# Fitting a helical minibinder to a bacterial DUF4338 protein

How do you cover a surface that is acidic in one place, rich in arginine in another, and broken up by aromatic rings and exposed backbone? Charged groups need partners once they leave water, while the rings favor nonpolar company. That is the problem posed by our target, a bacterial DUF4338 domain-containing protein.

Here is the target sequence: MRTAVDQQKFCGREFTAKEVTLIQEVVETCTGISRLELAHTVCELLGWKRPGGGLKARECRDLLERLESQGILTLPDKKLCGSSKPRKCIAPAEEGQIHSELTGSVEEFAPLYVELVESRQQRQLFQELLSRYHYLGYAMPYGARLQYLIYVSRPRREVVGCVQFSSPAWRMKARDQWISWDDGTRKLHLQHIVNNSRLLVLARIHNLASMMLSLVLKRLGRDWQRQYGVQPFLVETLVDQQRFHGGCYRAANWIEVGQTSGRGRMDRTHQRHGAQIKTVLVYPLVKHAARRLRDGR

And here is our starting binder, with 72 residues and three helices: SRVRLMRRIALVFMSVLKGNMTDDDIEHVKQFFELREMYYATDDGDLKDQLEFLMMQRFKKFANRIRDKLKS

A model of the two together, with the target as the first chain:
């Protein structure tokens, strides 16, 4: 049982009771490392930095030693922490076999509702719909992701689409040329790009795909910032020309910037698609997106 | 290294949330450690940089969730 703690003041910074509890958690979790490494971890989590951006690790080490002298924590010997394991989390989806019978124009079914996938039930439905109906199926993205379900309200509430956003391609010549950045700048600012990795339309409703894209793009920036702490400036997508011509993206005001070489990209299985040529499209989320990507702000 | 720092923060994330982890949280942690295994399995420097980028994006979620808990 952990010692109850009050707020602390040290080196001109106030540490709340919750922050001191977090420091206790770090020290208890991260055994077998040096006091300086613990201090780096605490500084990163608490944003304890010099005006120049460097971590105040020495000051934090002194704080840790003071807290130890007060009985608030016990600093460990150098050992690798091995006490925590990732939990197994994914169950197969049991629902989501909807192939909508709805036909018509999108105005007949308005308003459309966009839901960010957050609950277990929403995630199971999303995964099942992609697994059953998307030609690429569902593959869990390795990096960041946001997932959306789109519903009509009339004649009844019914899911009519799925949209997924994920981490951008590490390299993509057409995109990188359009931005006009070098490898070093790309590595630093790539975090401001988001990939539209899945677009699934479940109903034969005219203009549905472009409307879904328009609706999710209105909220993507806020949702990504809330989830990952980074403002996206640009969305990219790849469209398989042999399967789709990408009209919905153009109708949603995306900009075509070129084509891939057909060499494939890294995925979860690291498979390569050597004959497949895809159209590259981008959507600026901010004014002057290319310049802001070059500058990183 | 930054990969070691990210691992430590992923471990703290799991400990701070304990039984309050959502299924999405659990999936993010699992994928982070899969990326870390791939990172140490390769000698290709460019692939290491790509894997580190992907790990960093998951790390930002972990760090952001921990920081949000401090504010509540």
């Amino acid at each position: 049982m952990r010692t109850a703690v009050d707020q602390q003041k040290f080196c001109g910074r106030e540490f709340t009771a919750k922050e001191v509890t977090l420091i206790q958690e770090v020290v208890e979790t991260c055994t077998g490392i040096s006091r300086l490494e613990l201090a780096h971890t605490v500084c990163e989590l608490l944003g304890w930095k010099r005006p120049g951006g460097g971590l105040k690790a020495r000051e934090c080490r002194d704080l840790l030693e003071r807290l130890e002298s007060q009985g608030i924590l016990t600093l460990p010997d150098k050992k690798l922490c091995g006490s925590s394991k990732p939990r197994k989390c994914i169950a197969p989806a049991e629902e989501g076999q909807i192939h909508s019978e709805l036909t018509g124009s999108v105005e007949e079914f308005a308003p459309l509702y966009v839901e960010l996938v957050e609950s277990r039930q929403q995630r199971q439905l999303f995964q099942e719909l992609l697994s059953r109906y998307h030609y690429l199926g569902y593959a869990m993205p390795y990096g960041a992701r946001l997932q959306y379900l789109i519903y009509v309200s009339r004649p009844r509430r019914e899911v009519v689409g799925c949209v997924q956003f994920s981490s951008p391609a590490w390299r993509m010549k057409a995109r990188d040329q359009w931005i006009s950045w070098d490898d070093g700048t790309r590595k630093l600012h790539l975090q401001h790009i988001v990939n539209n990795s899945r677009l699934l339309v479940l109903a034969r409703i005219h203009n549905l795909a472009s409307m879904m894209l328009s609706l999710v793009l209105k909220r993507l920036g806020r949702d990504w910032q809330r989830q990952y702490g980074v403002q996206p400036f640009l969305v990219e997508t790849l469209v398989d020309q042999q399967r789709f011509h990408g009209g919905c993206y153009r109708a949603a005001n995306w900009i075509e910037v070129g084509q891939t070489s057909g060499r494939g990209r890294m995925d979860r299985t690291h498979q390569r698609h050597g004959a497949q040529i895809k159209t590259v499209l981008v959507y600026p989320l901010v004014k002057h997106a290319a310049r802001r990507l070059r500058d990183g702000r | 290294s930054r990969v070691r720092l990210m691992r430590r923060i992923a471990l703290v994330f799991m400990s701070v949330l304990k039984g309050n982890m959502t299924d999405d949280d659990i999936e993010h942690v699992k994928q982070f450690f899969e990326l870390r295994e791939m990172y140490y399995a390769t000698d290709d420097g460019d692939l290491k940089d790509q894997l580190e980028f992907l790990m960093m994006q998951r790390f930002k979620k972990f760090a952001n969730r921990i920081r949000d808990k401090l504010k509540s």

Every structure and outcome you will meet is computed, and none has been confirmed by experiment. We compare each design with the best so far, which I call the parent. Substitutions are always in the binder.

## 1. Q57M

We begin in helix 3, where Q57 rests against target A144 and hydrogen-bonds to target S167. The bottom line on Q57M is greatly improved predicted binding, and this becomes the parent.

Methionine gives up the hydrogen bond but touches target G143, A144, Q191 and W224. A flexible, nonpolar chain probably fills this space better than an amide does.

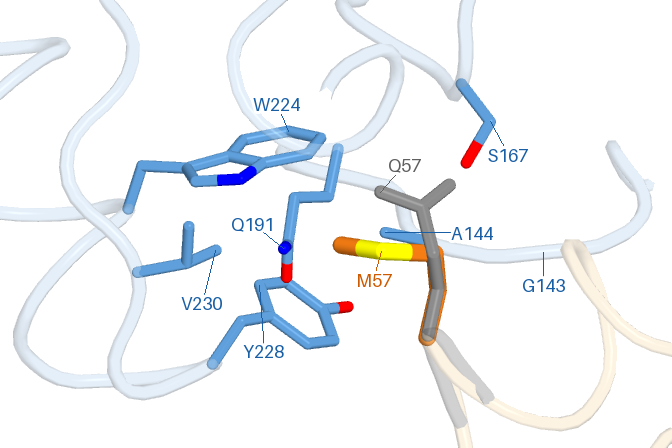
Q57M among target G143, A144, S167, Q191 and W224, with the old side chain gray, the new one orange and target residues blue. Dashes in these pictures mark polar contacts in a single prediction; some don't hold up in repeat predictions, and the text doesn't count them.

## 2. K60T

One turn along, K60 hydrogen-bonds to target Q191 and leans on target Y228. With K60T applied, binding is predicted to be reduced, so lysine stays.

Threonine still meets Y228 but loses the bond to Q191, probably for lack of reach.

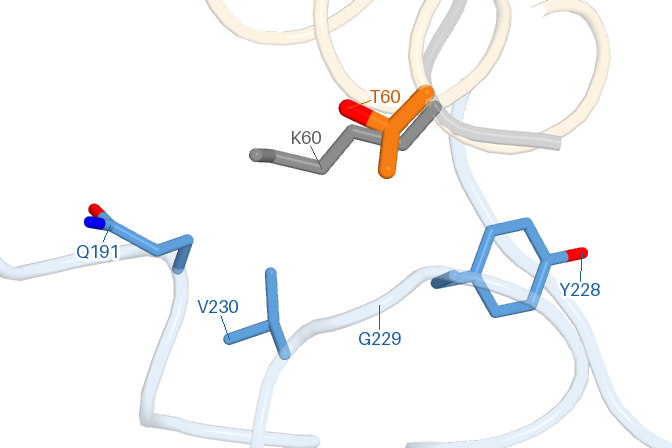
K60T beside target Q191, Y228 and V230.

## 3. E27W and H28W

In helix 2, E27 touches target M140 and forms a salt bridge with target R145, while H28 hydrogen-bonds to target R145 and Y228. Set against the parent, the double tryptophan design is far inferior in predicted binding.

W27 keeps the M140 contact and W28 lies along target G143, A144 and R145, but the polar links vanish and the binder shifts. Bulk and lost charge may both matter, and we cannot divide the blame between the substitutions.

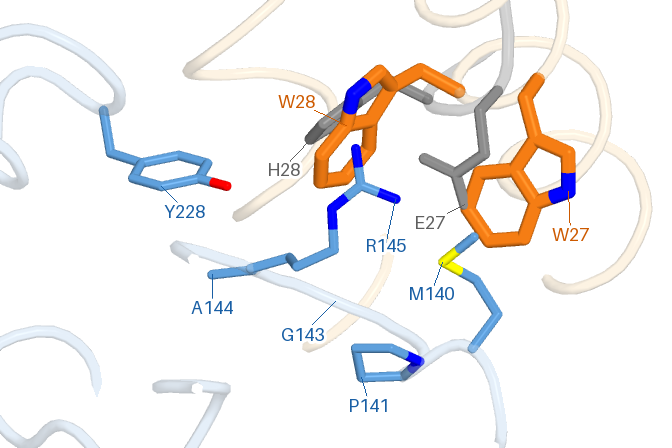
E27W and H28W near target M140, G143, A144, R145 and Y228.

## 4. R8L and Q31L

R8, in helix 1, touches the target's C30 and I33, pairs with its E37 and hydrogen-bonds to its T41. Q31, in helix 2, meets target M140 and Y142. As far as predicted binding goes, making both leucine is detrimental.

L31 keeps its neighbors, but L8 finds no lasting partner and the binder moves. Losing arginine's reach and polar tip is a plausible cause, though neither substitution is tested alone.

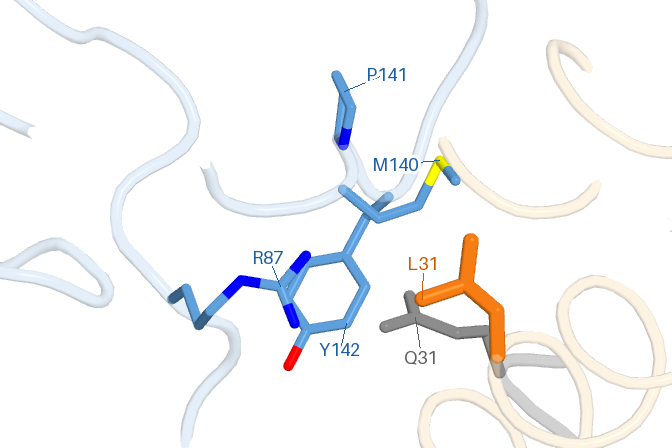
Q31L near target M140, P141 and Y142, with the parent overlaid on the new pose.

## 5. R7E

R7, in helix 1, only grazes target S83, and R7E reverses its charge. We classify this design as neutral for predicted affinity and keep the parent.

Glutamate makes no persistent contact, which suggests there is little here to disrupt.

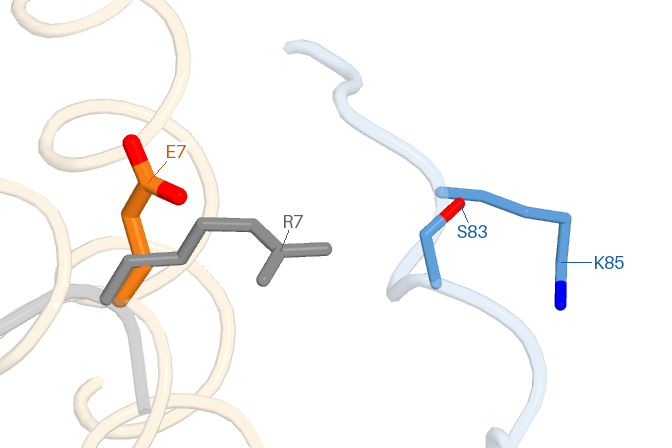
R7E beside target S83 and K85.

## 6. R2E

Near the start of helix 1, R2 forms a salt bridge with target E44. The bottom line on R2E is that predicted binding is essentially unaffected, so the parent stands.

The bridge disappears and nothing replaces it. An ion pair near a helix end may be worth little when water can solvate both partners.

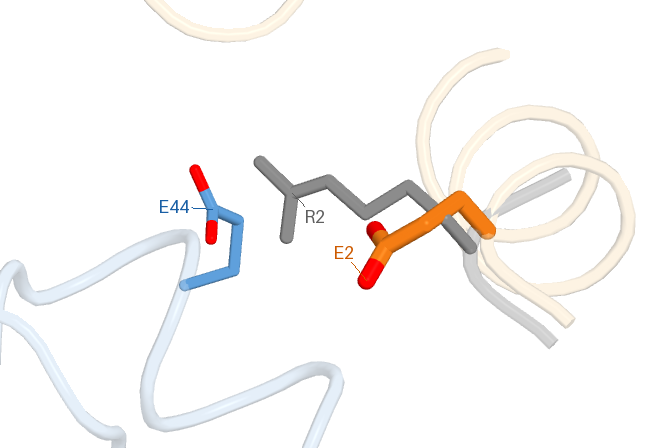
R2E with target E44.

## 7. K61S and S72Q

K61, in helix 3, hydrogen-bonds to target Q227 and lies against target Y228. The terminal S72 bonds through its backbone to target K18. With K61S and S72Q applied, binding is expected to be maintained, and we adopt neither.

Serine at 61 preserves both interactions, which may explain the tolerance, while Q72 only brushes K18. Notice that binder E27 also loses its bridge to target R145, with no net penalty.

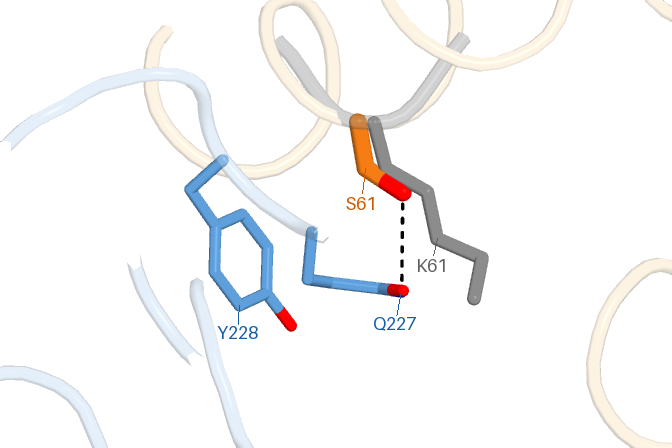
K61S beside target Q227 and Y228.

## 8. V16T

Back in helix 1, V16 touches target E25. Set against the parent, V16T is indistinguishable in computed binding, and valine stays.

Threonine is similar in size but more polar, and it holds no regular contact, so this position seems peripheral. Again the bridge from binder E27 to target R145 drops out.

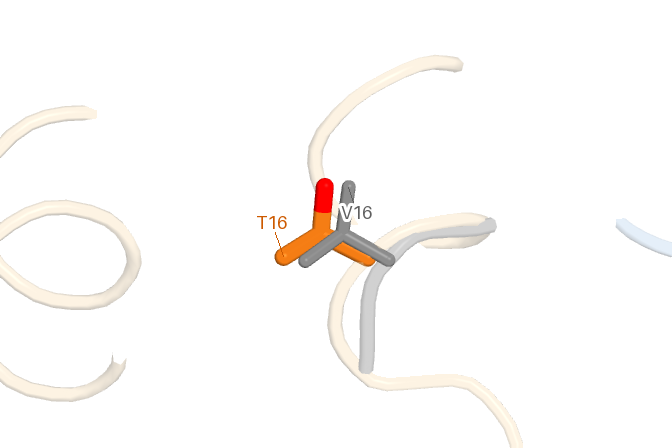
V16T with the parent overlaid on the new pose and no target residue near enough to draw.

## 9. R2Q

We return to R2 and its bridge with target E44, this time removing the charge. As far as modelled binding goes, R2Q is neutral, and the parent is unchanged.

Glutamine does not engage the target. With positive, negative and uncharged residues faring alike, this bridge looks dispensable.

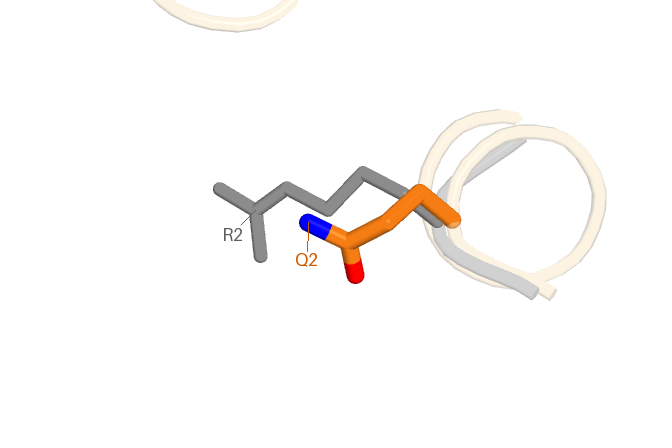
R2Q with the parent superimposed on the new pose and no target residue within drawing range.

## 10. E27Y

Now E27, which touches target M140 and pairs with target R145, changes alone. E27Y falls in the strongly affinity-reducing class, by prediction, so we keep glutamate.

Like tryptophan, tyrosine retains M140 and loses the bridge. Yet designs 7 and 8 lose that bridge harmlessly, so the contacts are not a full explanation. Perhaps a negative charge near the target's arginines helps even without direct pairing, or perhaps a large ring fits poorly.

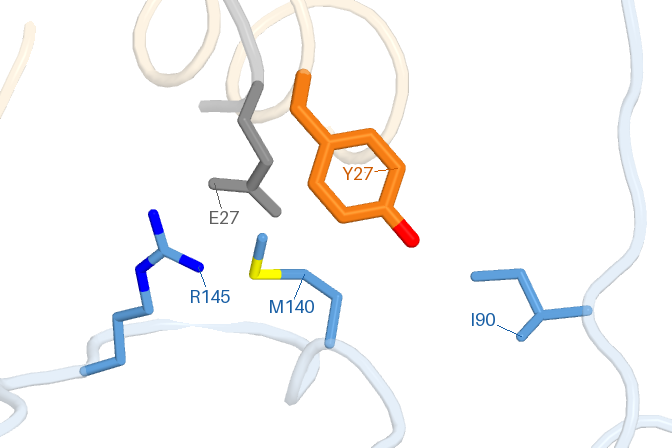
E27Y among target I90, M140 and R145.

## 11. D23A and D24E

Earlier in helix 2, D23 forms salt bridges with target R120 and R123, and D24 with target R145. The bottom line on D23A with D24E is poorer predicted binding, so both aspartates stay.

Each new residue merely skims R123, and the binder repositions, rearranging its helix 1 contacts. The aspartates probably anchor helix 2 to this basic patch, although their separate contributions are unknown.

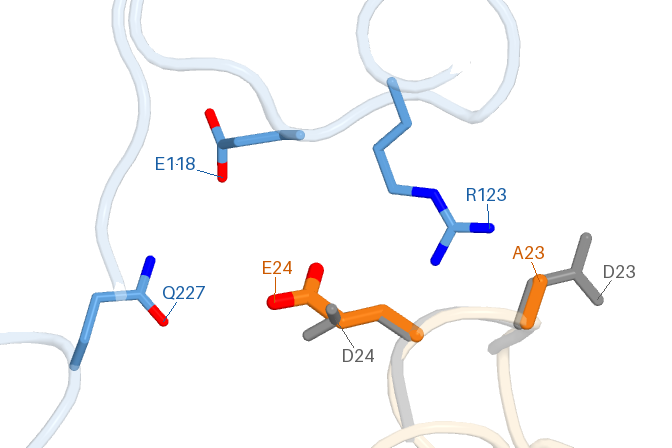
D23A and D24E near target E118, R123 and Q227, with the parent overlaid on the new pose.

## 12. M57E and R67W

M57 sits among target G143, A144, Q191 and W224. Farther along helix 3, R67 engages both the backbone and the carboxylate of target E44. With M57E and R67W applied, computed binding is reduced, and we retain the parent.

Glutamate touches target A144 and bonds to target S167, just as glutamine does. W67 has no stable partner, and the binder shifts. This fits a nonpolar preference at 57, but losing the arginine could also contribute.

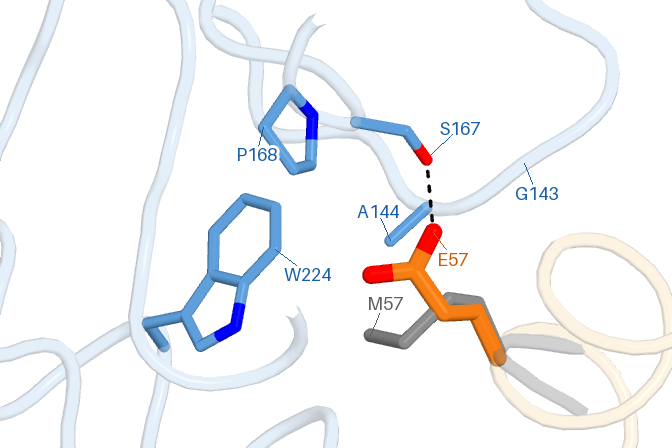
M57E near target G143, A144, S167 and W224, with the parent overlaid on the new pose.

## 13. R7K and K61Y

R7 lies at the fringe, by target S83, while K61 bonds to target Q227 and touches target Y228. Set against the parent, the design with R7K and K61Y is superior in predicted binding. It becomes our new parent.

K7 makes no sustained contact, whereas Y61 lies against both Q227 and Y228. Binder Q31 also gains a hydrogen bond to the backbone of target G143. Broader packing by the ring is a reasonable guess, but the gain belongs to the pair.

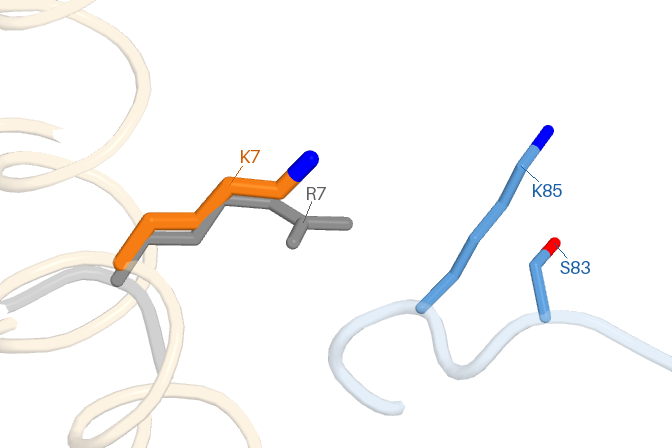
R7K beside target S83 and K85.

## 14. Y61L

Next we exchange that tyrosine, resting on target Q227 and Y228, for leucine. As far as predicted binding goes, Y61L is detrimental, so tyrosine stays.

Leucine keeps only Y228, and the binder settles differently. Being nonpolar is apparently not enough, and the longer, flatter side chain may be what spans both neighbors.

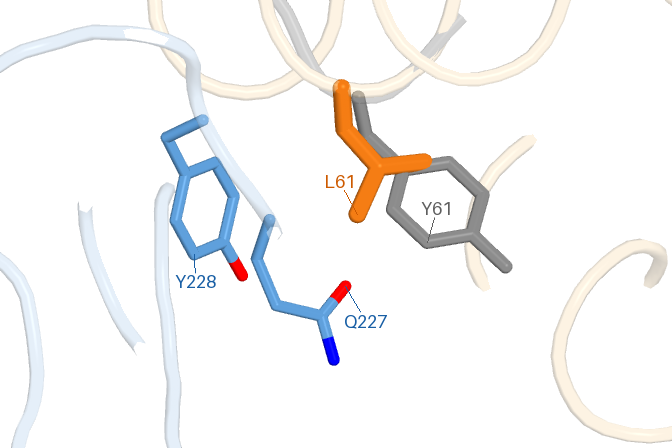
Y61L beside target Q227 and Y228, with the parent overlaid on the new pose.

## 15. I9Y

In helix 1, I9 nestles against target E44 and L45. We classify I9Y as neutral for computed affinity and keep isoleucine.

Tyrosine has no consistent contact, but the binder moves, bringing its K7 to target E37 and T41 and its F33 to target I33. Those gains may offset the loss.

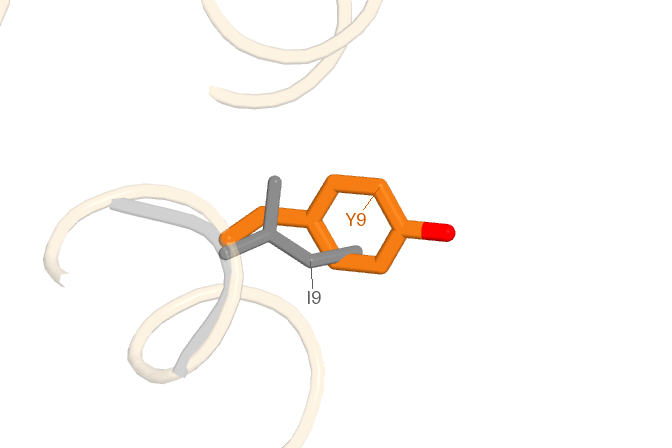
I9Y with the parent overlaid on the new pose and no target residue close enough to show.

## 16. S15Y

Also in helix 1, S15 hydrogen-bonds to target E25 and T29. The bottom line on S15Y is that predicted binding hardly changes, and the parent stands.

Tyrosine only grazes those residues. Compensation may come from new contacts of binder K7, F33 and R36 with target T41, I33 and E37, respectively.

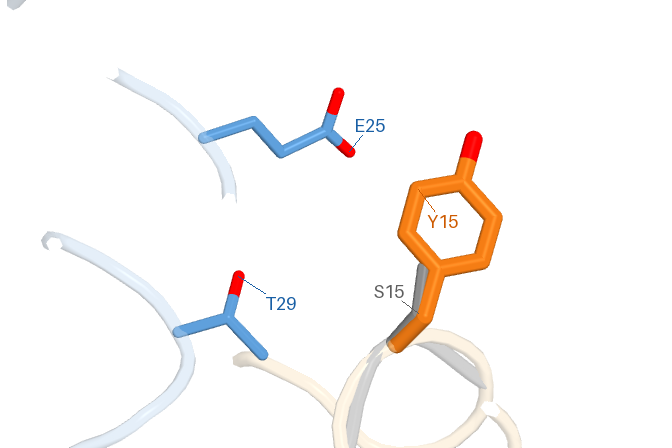
S15Y beside target E25 and T29.

## What this target wants

Design 13 is our best overall. It carries R7K, Q57M and K61Y, and is predicted to bind far better than the start, with a confidently modelled interface.

Here is its sequence: SRVRLMKRIALVFMSVLKGNMTDDDIEHVKQFFELREMYYATDDGDLKDQLEFLMMMRFKYFANRIRDKLKS

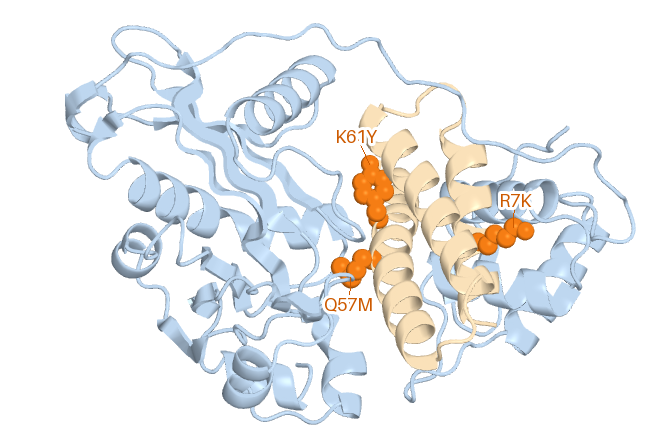
The whole final complex, with the target pale blue, the binder pale orange and side chains that differ from the start as orange spheres.

On binder helix 3, the predictions favor nonpolar methionine at 57, against target G143, A144 and Q191. They prefer lysine to threonine at 60, and tyrosine to leucine at 61. Binder F53 and L54 extend this face over target W170 and Y142, although we have not varied them.

On helix 2, they favor the acidic D23, D24 and E27 opposite target R120, R123 and R145. On helix 1, arginine at 8 looks worth keeping, while positions 2, 7, 9, 15 and 16 tolerate the substitutions tried.

Above all, the predictions argue against a large aromatic residue at 27. More tentatively, because the evidence comes from paired substitutions, they discourage disturbing the two aspartates, placing a negative charge at 57 or trading R67 for tryptophan.